# Substitutions in a nanobody against a nuclear transport factor 2 family protein

The target, a nuclear transport factor 2 family protein from Actinomycetota: MEEEIIASYIGFWDARFAANSGTPNPDDPALREVATGEQLETVINETRANLEQGLAFRPADDPANIQQVTVIEVDGDRAVVQECVVTDGVIVRRDSGQIVNDEVATHNVRGELLLVDGVWRVSLARLVQRWEGVAGCALAS

The starting nanobody, numbered sequentially along its chain: QVQLVESGGGLVQVGGSLRLSCVVSGSVSSSRTMGWYRQAPGKRREMVADISSTGYTDYAGSVKGRFTISRDNAKKTSYLQMNNVKPEDTGVYYCRLGYRQAYWGQGTQVTVSS

Computed backbone of the complex, before any changes:
Amino acid sequence: MEEEIIASYIGFWDARFAANSGTPNPDDPALREVATGEQLETVINETRANLEQGLAFRPADDPANIQQVTVIEVDGDRAVVQECVVTDGVIVRRDSGQIVNDEVATHNVRGELLLVDGVWRVSLARLVQRWEGVAGCALAS
Amino acid sequence: QVQLVESGGGLVQVGGSLRLSCVVSGSVSSSRTMGWYRQAPGKRREMVADISSTGYTDYAGSVKGRFTISRDNAKKTSYLQMNNVKPEDTGVYYCRLGYRQAYWGQGTQVTVSS
């Protein structure tokens, strides 16, 4: 159960990044498989905005690969996770590849998931704390 | 440990075809998105295609209609079929697994010659 919750949480961020790579696709069916409620609306709106502004995501060439996800609550069809993650993806202009944002940061995120039709989906992801650079997860402990 | 090994790169004539393969080894969830990126000399790695665990695909505009990504979840393999290749397709092609815990292969060289 906790392994499935963590996998679904990570899968949401994969799907979000993929939907915003290349040509952002706010209608990507994968988003509805991984998100629900408020978070689904948020990710669709974010993806639409990136499409309209000519922006796309590009993953880091040498990713830090620092991510820690812990289930902190499971109550029936609801779960809460705590994540510490280094975000090092890049935002670029689609037409030129020009970098718009290459900030590397560490995020402490509180995620909520709901069990919908037997599948855990992310209903909310809230930034709790942010640090510049890659060291924030060590500082948060 | 997760490892990704690309194969199928090489020299191809303009207008020709190549098929790249990426085999994933190690313990990894089948729910992860797989992708292909490429890097031309002096440029940053750029997205070519990705494919979700359930088969939804997305492509860079420069390759849409010419390249096809597919995957075989049982074999932990993604494929990039490159048709009607152009000189600008020259570069090192990298397969990728995931985004937040991302894994890259070592890359395979594709060179398009006239």

None of these binders was made or assayed; all structures and binding effects were predicted.

## Design 1: Thr33→Met/Arg100→Met

With Thr33→Met/Arg100→Met, affinity for the target was predicted to decrease. In the starting binder, Arg100 of CDR3 formed a salt bridge with target Glu83 and lay against Trp13, Gln67 and Val85, while Thr33 of CDR1 only grazed the target. The variant could not be placed reliably. Methionine cannot form a salt bridge, a plausible cost, although either substitution could have been responsible. The starting design remained the current lead.

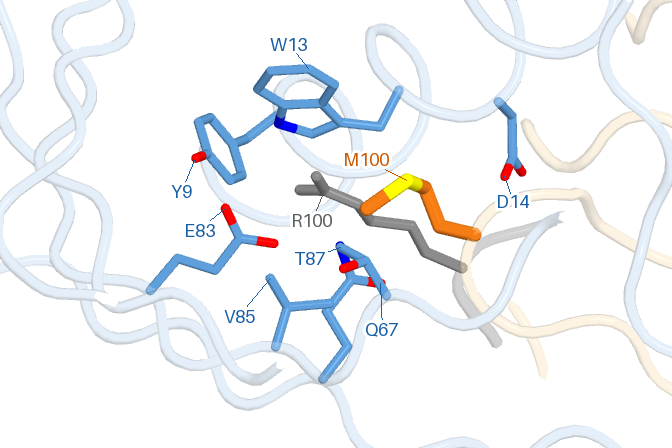
Arg100→Met near target Trp13, Glu83 and Val85, with the old side chain gray, the new one orange and target residues blue. These views use one predicted model apiece and draw its polar contacts as dashes; the text counts only contacts that most of the models share.

## Design 2: Tyr99→His/Gln101→Asn

Tyr99→His/Gln101→Asn was likely a setback for predicted binding. Binder Tyr99, in CDR3, rested against target Asp14, Phe17, Ala18 and Pro59 and made a backbone hydrogen bond to Asp14; binder Gln101 made only marginal contact. No dependable binding geometry emerged. The smaller, more polar histidine may have covered that largely nonpolar patch poorly, but this pair did not isolate its effect.

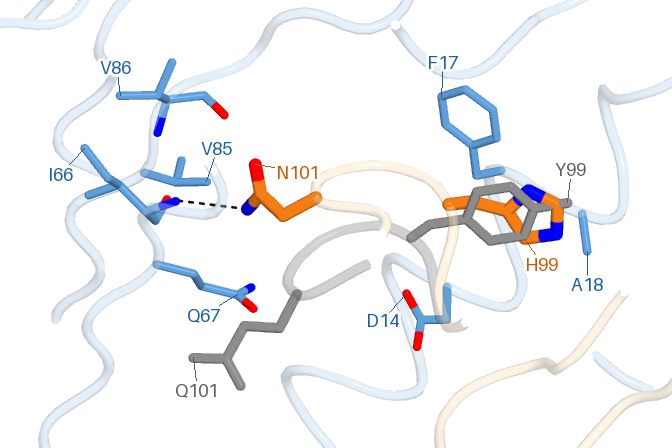
Tyr99→His/Gln101→Asn with target Asp14, Phe17, Ala18 and Gln67.

## Design 3: Asp58→Asn

Next to the current lead, the Asp58→Asn variant was predicted to bind better. Binder Asp58, in CDR2, had only brushed target Ala18, Ser21 and Thr23, whereas asparagine hydrogen-bonded to target Asp28. Exchanging a carboxylate for a similarly sized amide removes a negative charge and supplies a hydrogen-bond donor, which probably suited this acidic neighbor. Elsewhere, binder Ser31 gained a hydrogen bond to the backbone of target Ala7, and binder Thr54 settled against target Glu33. This design became the current lead.

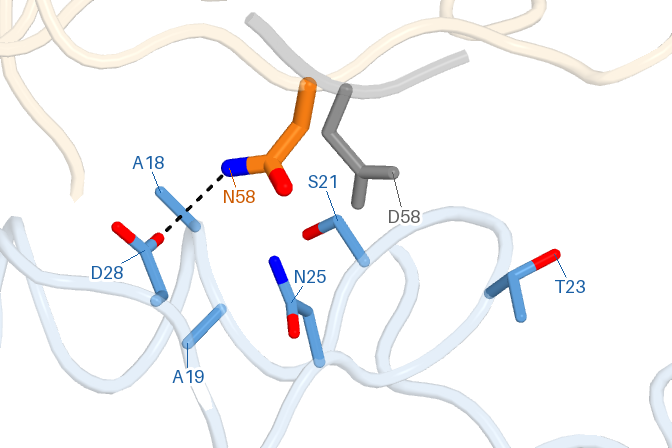
Asp58→Asn with target Ser21, Thr23 and Asp28.

## Design 4: Arg100→Lys

Predicted binding by the Arg100→Lys variant fell far behind that of the current lead. Arginine had paired with target Glu83 while leaning on Trp13 and Val85; with lysine, the binder's position became uncertain. Positive charge alone therefore seemed insufficient. Arginine's flat guanidinium group reaches farther and can combine several hydrogen bonds with broad packing, which lysine's amine cannot match.

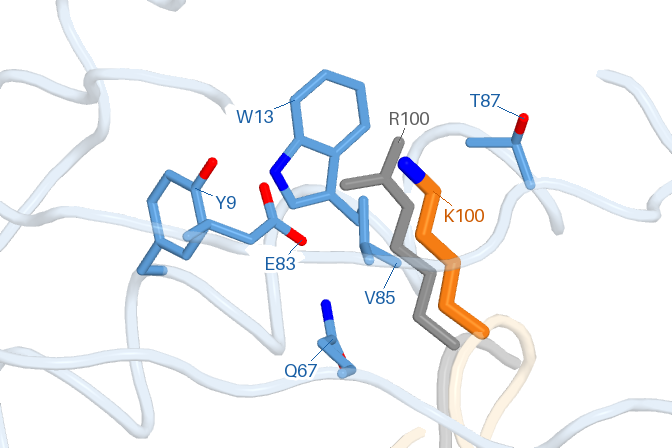
Arg100→Lys with target Trp13, Glu83 and Val85.

## Design 5: Arg100→Ser

After Arg100→Ser, affinity was expected to drop sharply. No convincing complex was obtained. Serine is short and neutral, so it presumably gave up both the salt bridge to target Glu83 and the packing against Trp13 and Val85.

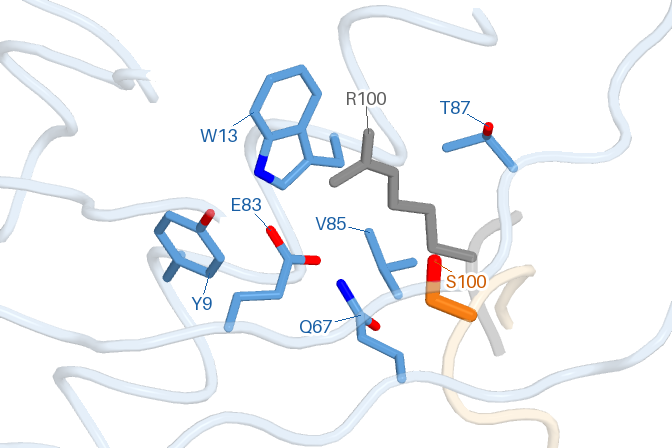
Arg100→Ser beside target Trp13, Glu83 and Val85.

## Design 6: Ser29→Val/Ser52→Gly

Ser29→Val/Ser52→Gly was predicted to be a major setback. Binder Ser29 in CDR1 and Ser52 in CDR2 had merely skimmed target Ala7 and Ala30, respectively, yet the variant had no trustworthy placement. Such slight contacts did not explain the loss. Branched valine and flexible glycine might have altered the loop shapes.

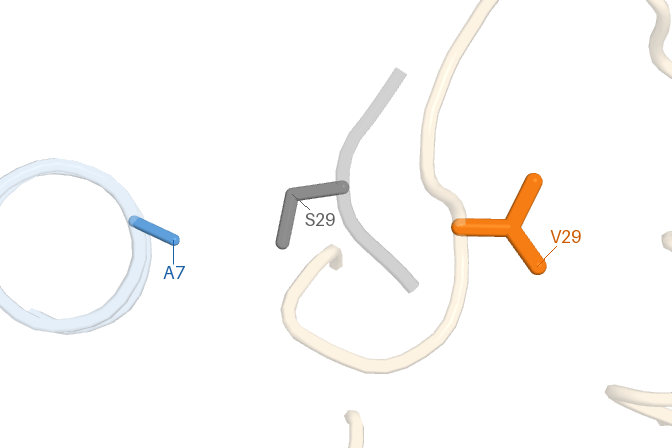
Ser29→Val near target Ala7, with the variant overlaid on the earlier design's pose.

## Design 7: Tyr56→Asn/Gly98→Ala

Compared with the current lead, the Tyr56→Asn/Gly98→Ala variant was modelled as binding far worse. Binder Tyr56, in CDR2, had covered target Pro29, Ala30 and Glu33, and binder Gly98, in CDR3, had scarcely reached target Asp14. The new contacts could not be established. Losing the aromatic surface, crowding CDR3 with a methyl group, or both could have contributed.

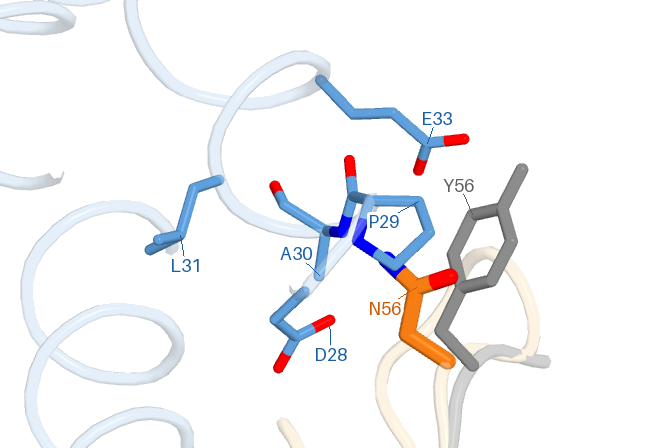
Tyr56→Asn overlaid on the earlier design's pose, near target Pro29, Ala30 and Glu33.

## Design 8: Gly98→Tyr

Computed binding by the Gly98→Tyr variant trailed that of the current lead by a wide margin, and its orientation was unresolved. Glycine's faint contact with target Asp14 offered little explanation. Its small size or backbone freedom may have allowed the neighboring binder residues Tyr99 and Arg100 to seat properly.

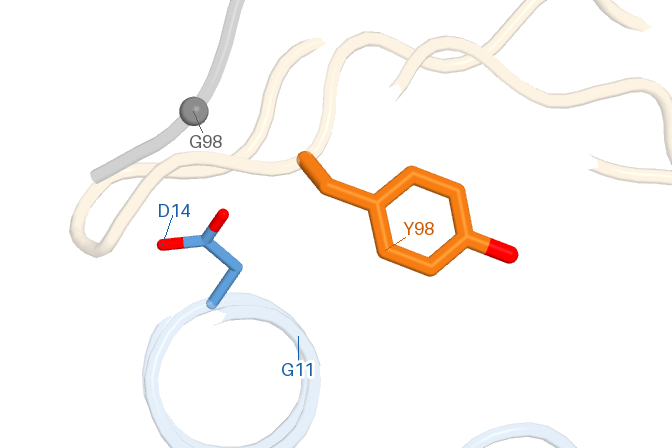
Gly98→Tyr with target Gly11 and Asp14.

## Design 9: Ser31→Leu/Arg32→Thr

With Ser31→Leu/Arg32→Thr in CDR1, affinity was predicted to increase. Leucine gave up serine's hydrogen bond to the backbone of target Ala7 and found no steady partner. Binder Arg32 had lain against target Ile10 and Asp14, forming a salt bridge with the latter; threonine instead hydrogen-bonded to Asp14 and stayed against it.

Elsewhere, binder Arg45 gained a salt bridge with target Asp61, and binder Arg96 met target Pro59. Target Asp14 lost a backbone hydrogen bond with binder Thr33 but gained one with binder Arg100. The benefit may have come from this wider adjustment, and neither substitution could be credited alone. Both entered the current lead.

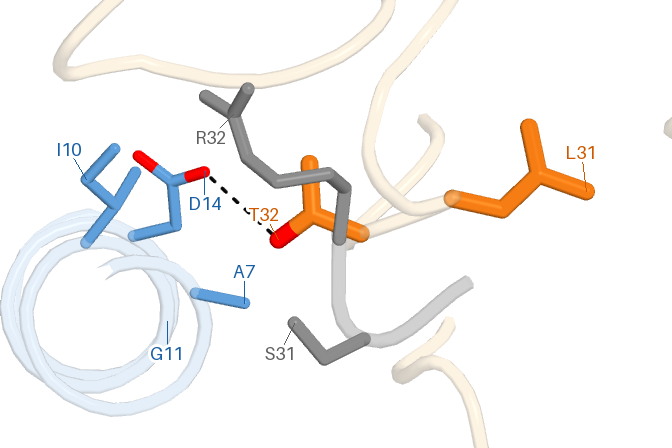
Ser31→Leu/Arg32→Thr with target Ala7, Ile10 and Asp14.

## Design 10: Tyr99→His

Tyr99→His alone was likely a severe setback for predicted binding. Tyrosine's contacts with target Asp14, Phe17, Ala18 and Pro59 gave way to an ill-defined complex. With no second substitution present, the result supported the inference that histidine's small, polar ring was a poor match for this patch.

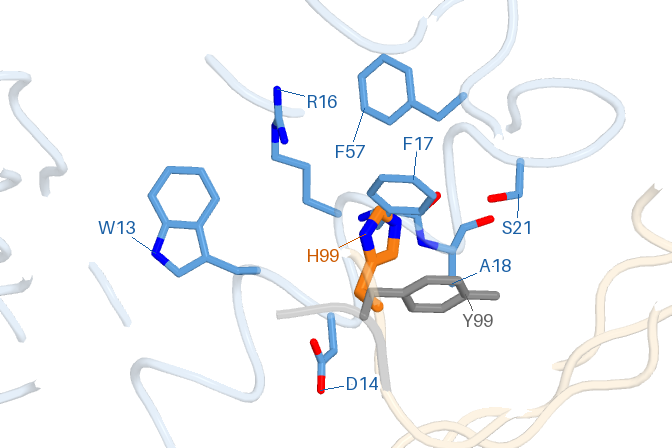
Tyr99→His overlaid on the earlier design's pose, near target Asp14, Phe17 and Ala18.

## Design 11: Thr54→Leu/Ala102→Leu

Next to the current lead, the Thr54→Leu/Ala102→Leu variant was expected to bind better. In CDR2, Leu54 lost threonine's hydrogen bond to target Glu33 but still lay against that residue. In CDR3, Leu102 kept alanine's contact with target Pro63 and its backbone hydrogen bond to target Asn65.

Larger nonpolar side chains may have buried more surface, though the contacts did not clearly explain the gain or divide the credit. Indeed, binder Tyr56, Arg96 and Gln101 lost packing against target Glu33, Pro59 and Asn65, respectively. Both leucines were carried into the current lead.

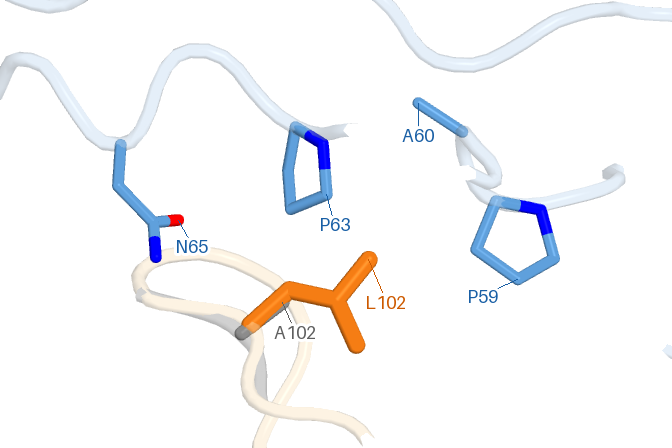
Ala102→Leu with target Pro59, Pro63 and Asn65.

## Design 12: Gly98→Pro

Predicted binding by the Gly98→Pro variant lagged far behind that of the current lead. Glycine had hardly contacted target Asp14, but its replacement again left the complex uncertain. Proline adds bulk, restricts the backbone and removes an amide hydrogen, any of which could have distorted CDR3.

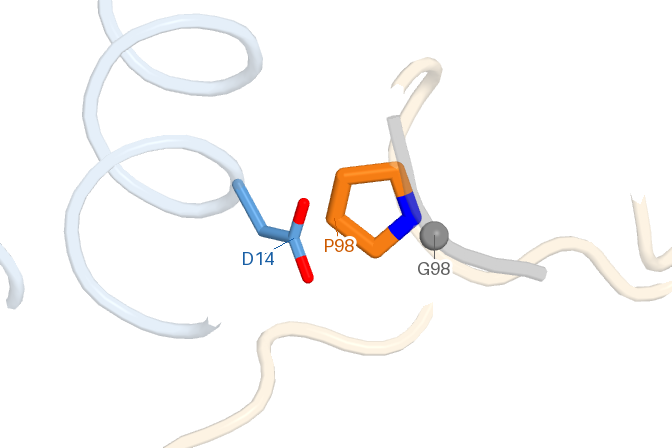
Gly98→Pro beside target Asp14.

## Design 13: Tyr56→His/Leu102→Arg

Following Tyr56→His/Leu102→Arg, affinity was predicted to fall steeply. Both original residues had rested on nonpolar surfaces: binder Tyr56 on target Pro29 and Ala30, and binder Leu102 on target Pro63. The variant found no reliable fit. A more polar ring and a charged side chain plausibly suited these surfaces less well, although their separate effects were unknown.

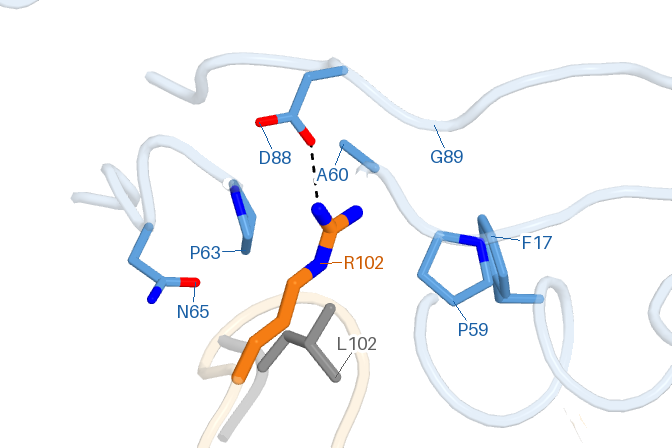
Leu102→Arg near target Pro59, Pro63 and Asn65.

## Design 14: Tyr56→Arg/Gly98→Ser

Tyr56→Arg/Gly98→Ser was computed to be a large step backward, and no clear binding mode emerged. Arginine replaced the ring over target Pro29 and Ala30 with a flexible, charged chain. However, other replacements of binder Gly98 had been damaging by themselves, so the loss could not be assigned to arginine.

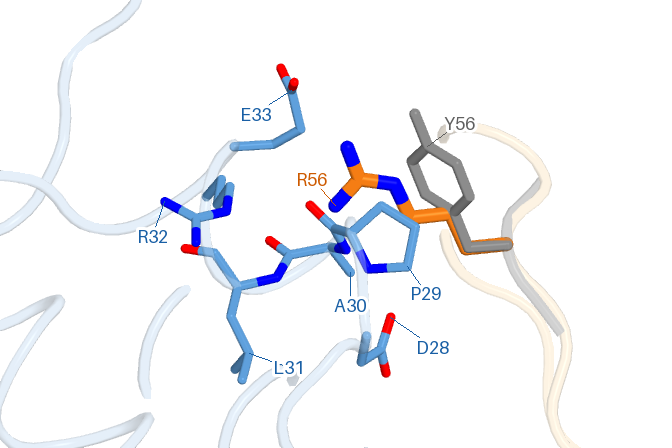
Tyr56→Arg overlaid on the earlier design's pose, near target Pro29, Ala30 and Glu33.

## Design 15: Asp50→Phe/Tyr99→Phe

Relative to the current lead, the Asp50→Phe/Tyr99→Phe variant was predicted to bind much worse. Binder Asp50, in CDR2, had lightly touched target Ala18 and Ser21, at the edge of the patch covered by binder Tyr99. Neither phenylalanine's contacts could be assigned. Added bulk at position 50 or the missing hydroxyl at position 99 could have mattered, so a need for that hydroxyl remained unproven.

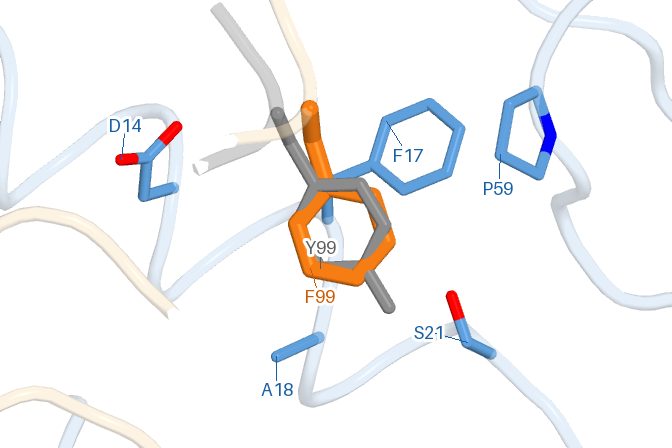
Tyr99→Phe with target Asp14, Phe17, Ala18 and Pro59.

## Design 16: Tyr56→Trp/Gln101→His

Modelled binding by the Tyr56→Trp/Gln101→His variant resembled that of the current lead. Tryptophan covered target Pro29 and Ala30 as tyrosine had, suggesting that another large aromatic ring could serve there. Binder Gln101 had hydrogen-bonded to and lain against target Gln67; histidine made both kinds of contact with target Asn65 instead, while binder Arg100 picked up packing against Gln67. These exchanges apparently balanced, and the current lead was retained.

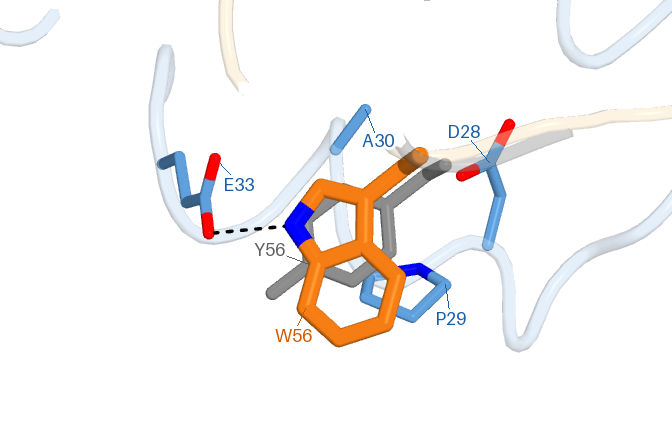
Tyr56→Trp with target Pro29, Ala30 and Glu33.

## Design 17: Ser52→Asp

With Ser52→Asp, affinity was expected to decrease greatly. Serine had only a glancing contact with target Ala30, and the variant could not be positioned with confidence. Repulsion from target Asp28 or Glu33 was possible. Because the earlier design with glycine here also fared badly, serine may instead have helped to shape CDR2.

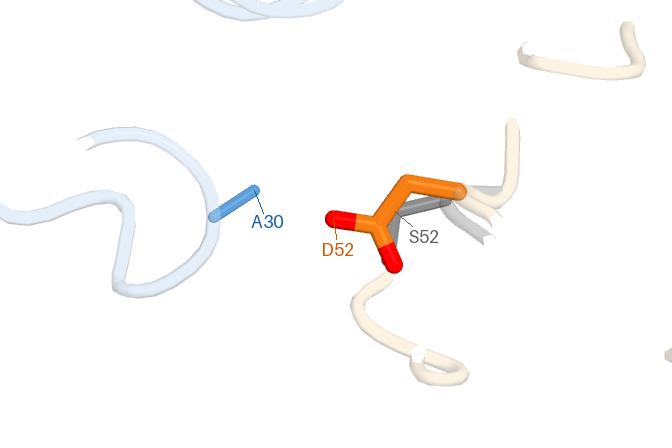
Ser52→Asp overlaid on the earlier design's pose, near target Ala30.

## Design 18: Leu31→Asp/Leu54→Ser

Leu31→Asp/Leu54→Ser was likely a substantial setback for predicted binding. In the current lead, binder Leu31 had come to rest on target Ala7, and binder Leu54 lay along target Glu33. The variant yielded no credible arrangement. Both substitutions removed nonpolar surface, and aspartate added negative charge against an acidic target; either effect could have contributed.

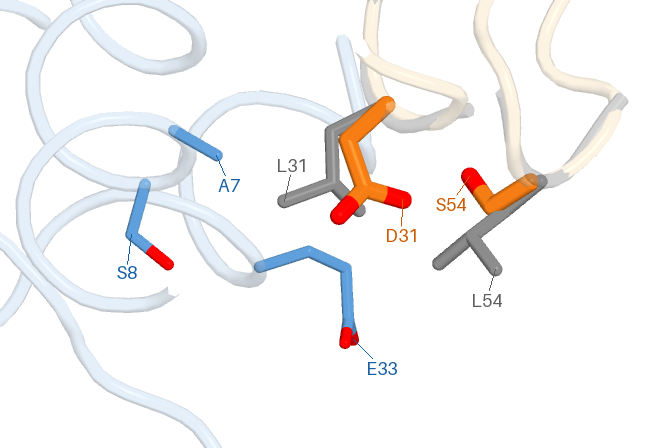
Leu31→Asp/Leu54→Ser overlaid on the earlier design's pose, near target Ala7, Ser8 and Glu33.

## The best design: Ser31→Leu/Arg32→Thr/Thr54→Leu/Asp58→Asn/Ala102→Leu

Design 11, which included the substitutions from designs 3 and 9, was the best overall and was predicted to bind far better than the starting nanobody.

Its sequence: QVQLVESGGGLVQVGGSLRLSCVVSGSVSSLTTMGWYRQAPGKRREMVADISSLGYTNYAGSVKGRFTISRDNAKKTSYLQMNNVKPEDTGVYYCRLGYRQLYWGQGTQVTVSS

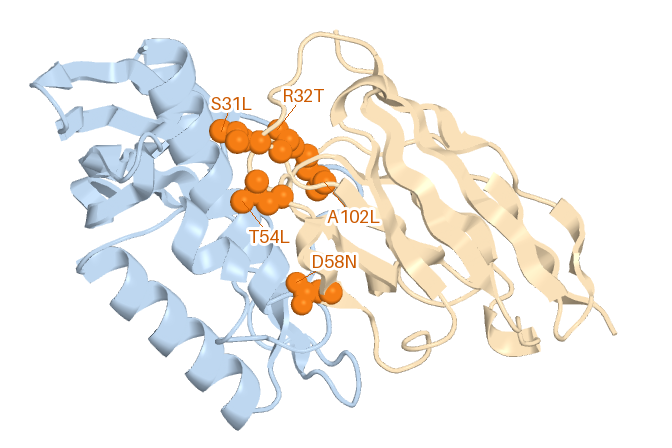
The whole final complex, with the target pale blue, the binder pale orange and side chains that differ from the start as orange spheres.

## What this target wanted from a binder

The predictions favored a CDR3 with tyrosine at 99 over target Asp14, Phe17, Ala18 and Pro59, and arginine at 100 engaging target Glu83, Trp13 and Val85. Beside these, they favored a hydrogen-bonding side chain at binder position 101. In CDR2, a large aromatic residue at 56 suited target Pro29 and Ala30, and a neutral asparagine at 58 suited target Asp28. Leucines at binder positions 31, 54 and 102 met target Ala7, Glu33 and Pro63, respectively, although they and binder Thr32 were assessed only in pairs.

The unvaried framework also contributed: binder Tyr37 and Trp104 lay against target Pro59, Trp104 hydrogen-bonded to the adjacent target backbone, and binder Arg45 paired with target Asp61.

The predictions argued against replacing binder Arg100, even with lysine, and against histidine at 99. Less certainly, they disfavored small polar or charged replacements at the leucines and position 56. They also favored preserving binder Gly98 and Ser52, whose slight contacts concealed a strong sensitivity to substitution.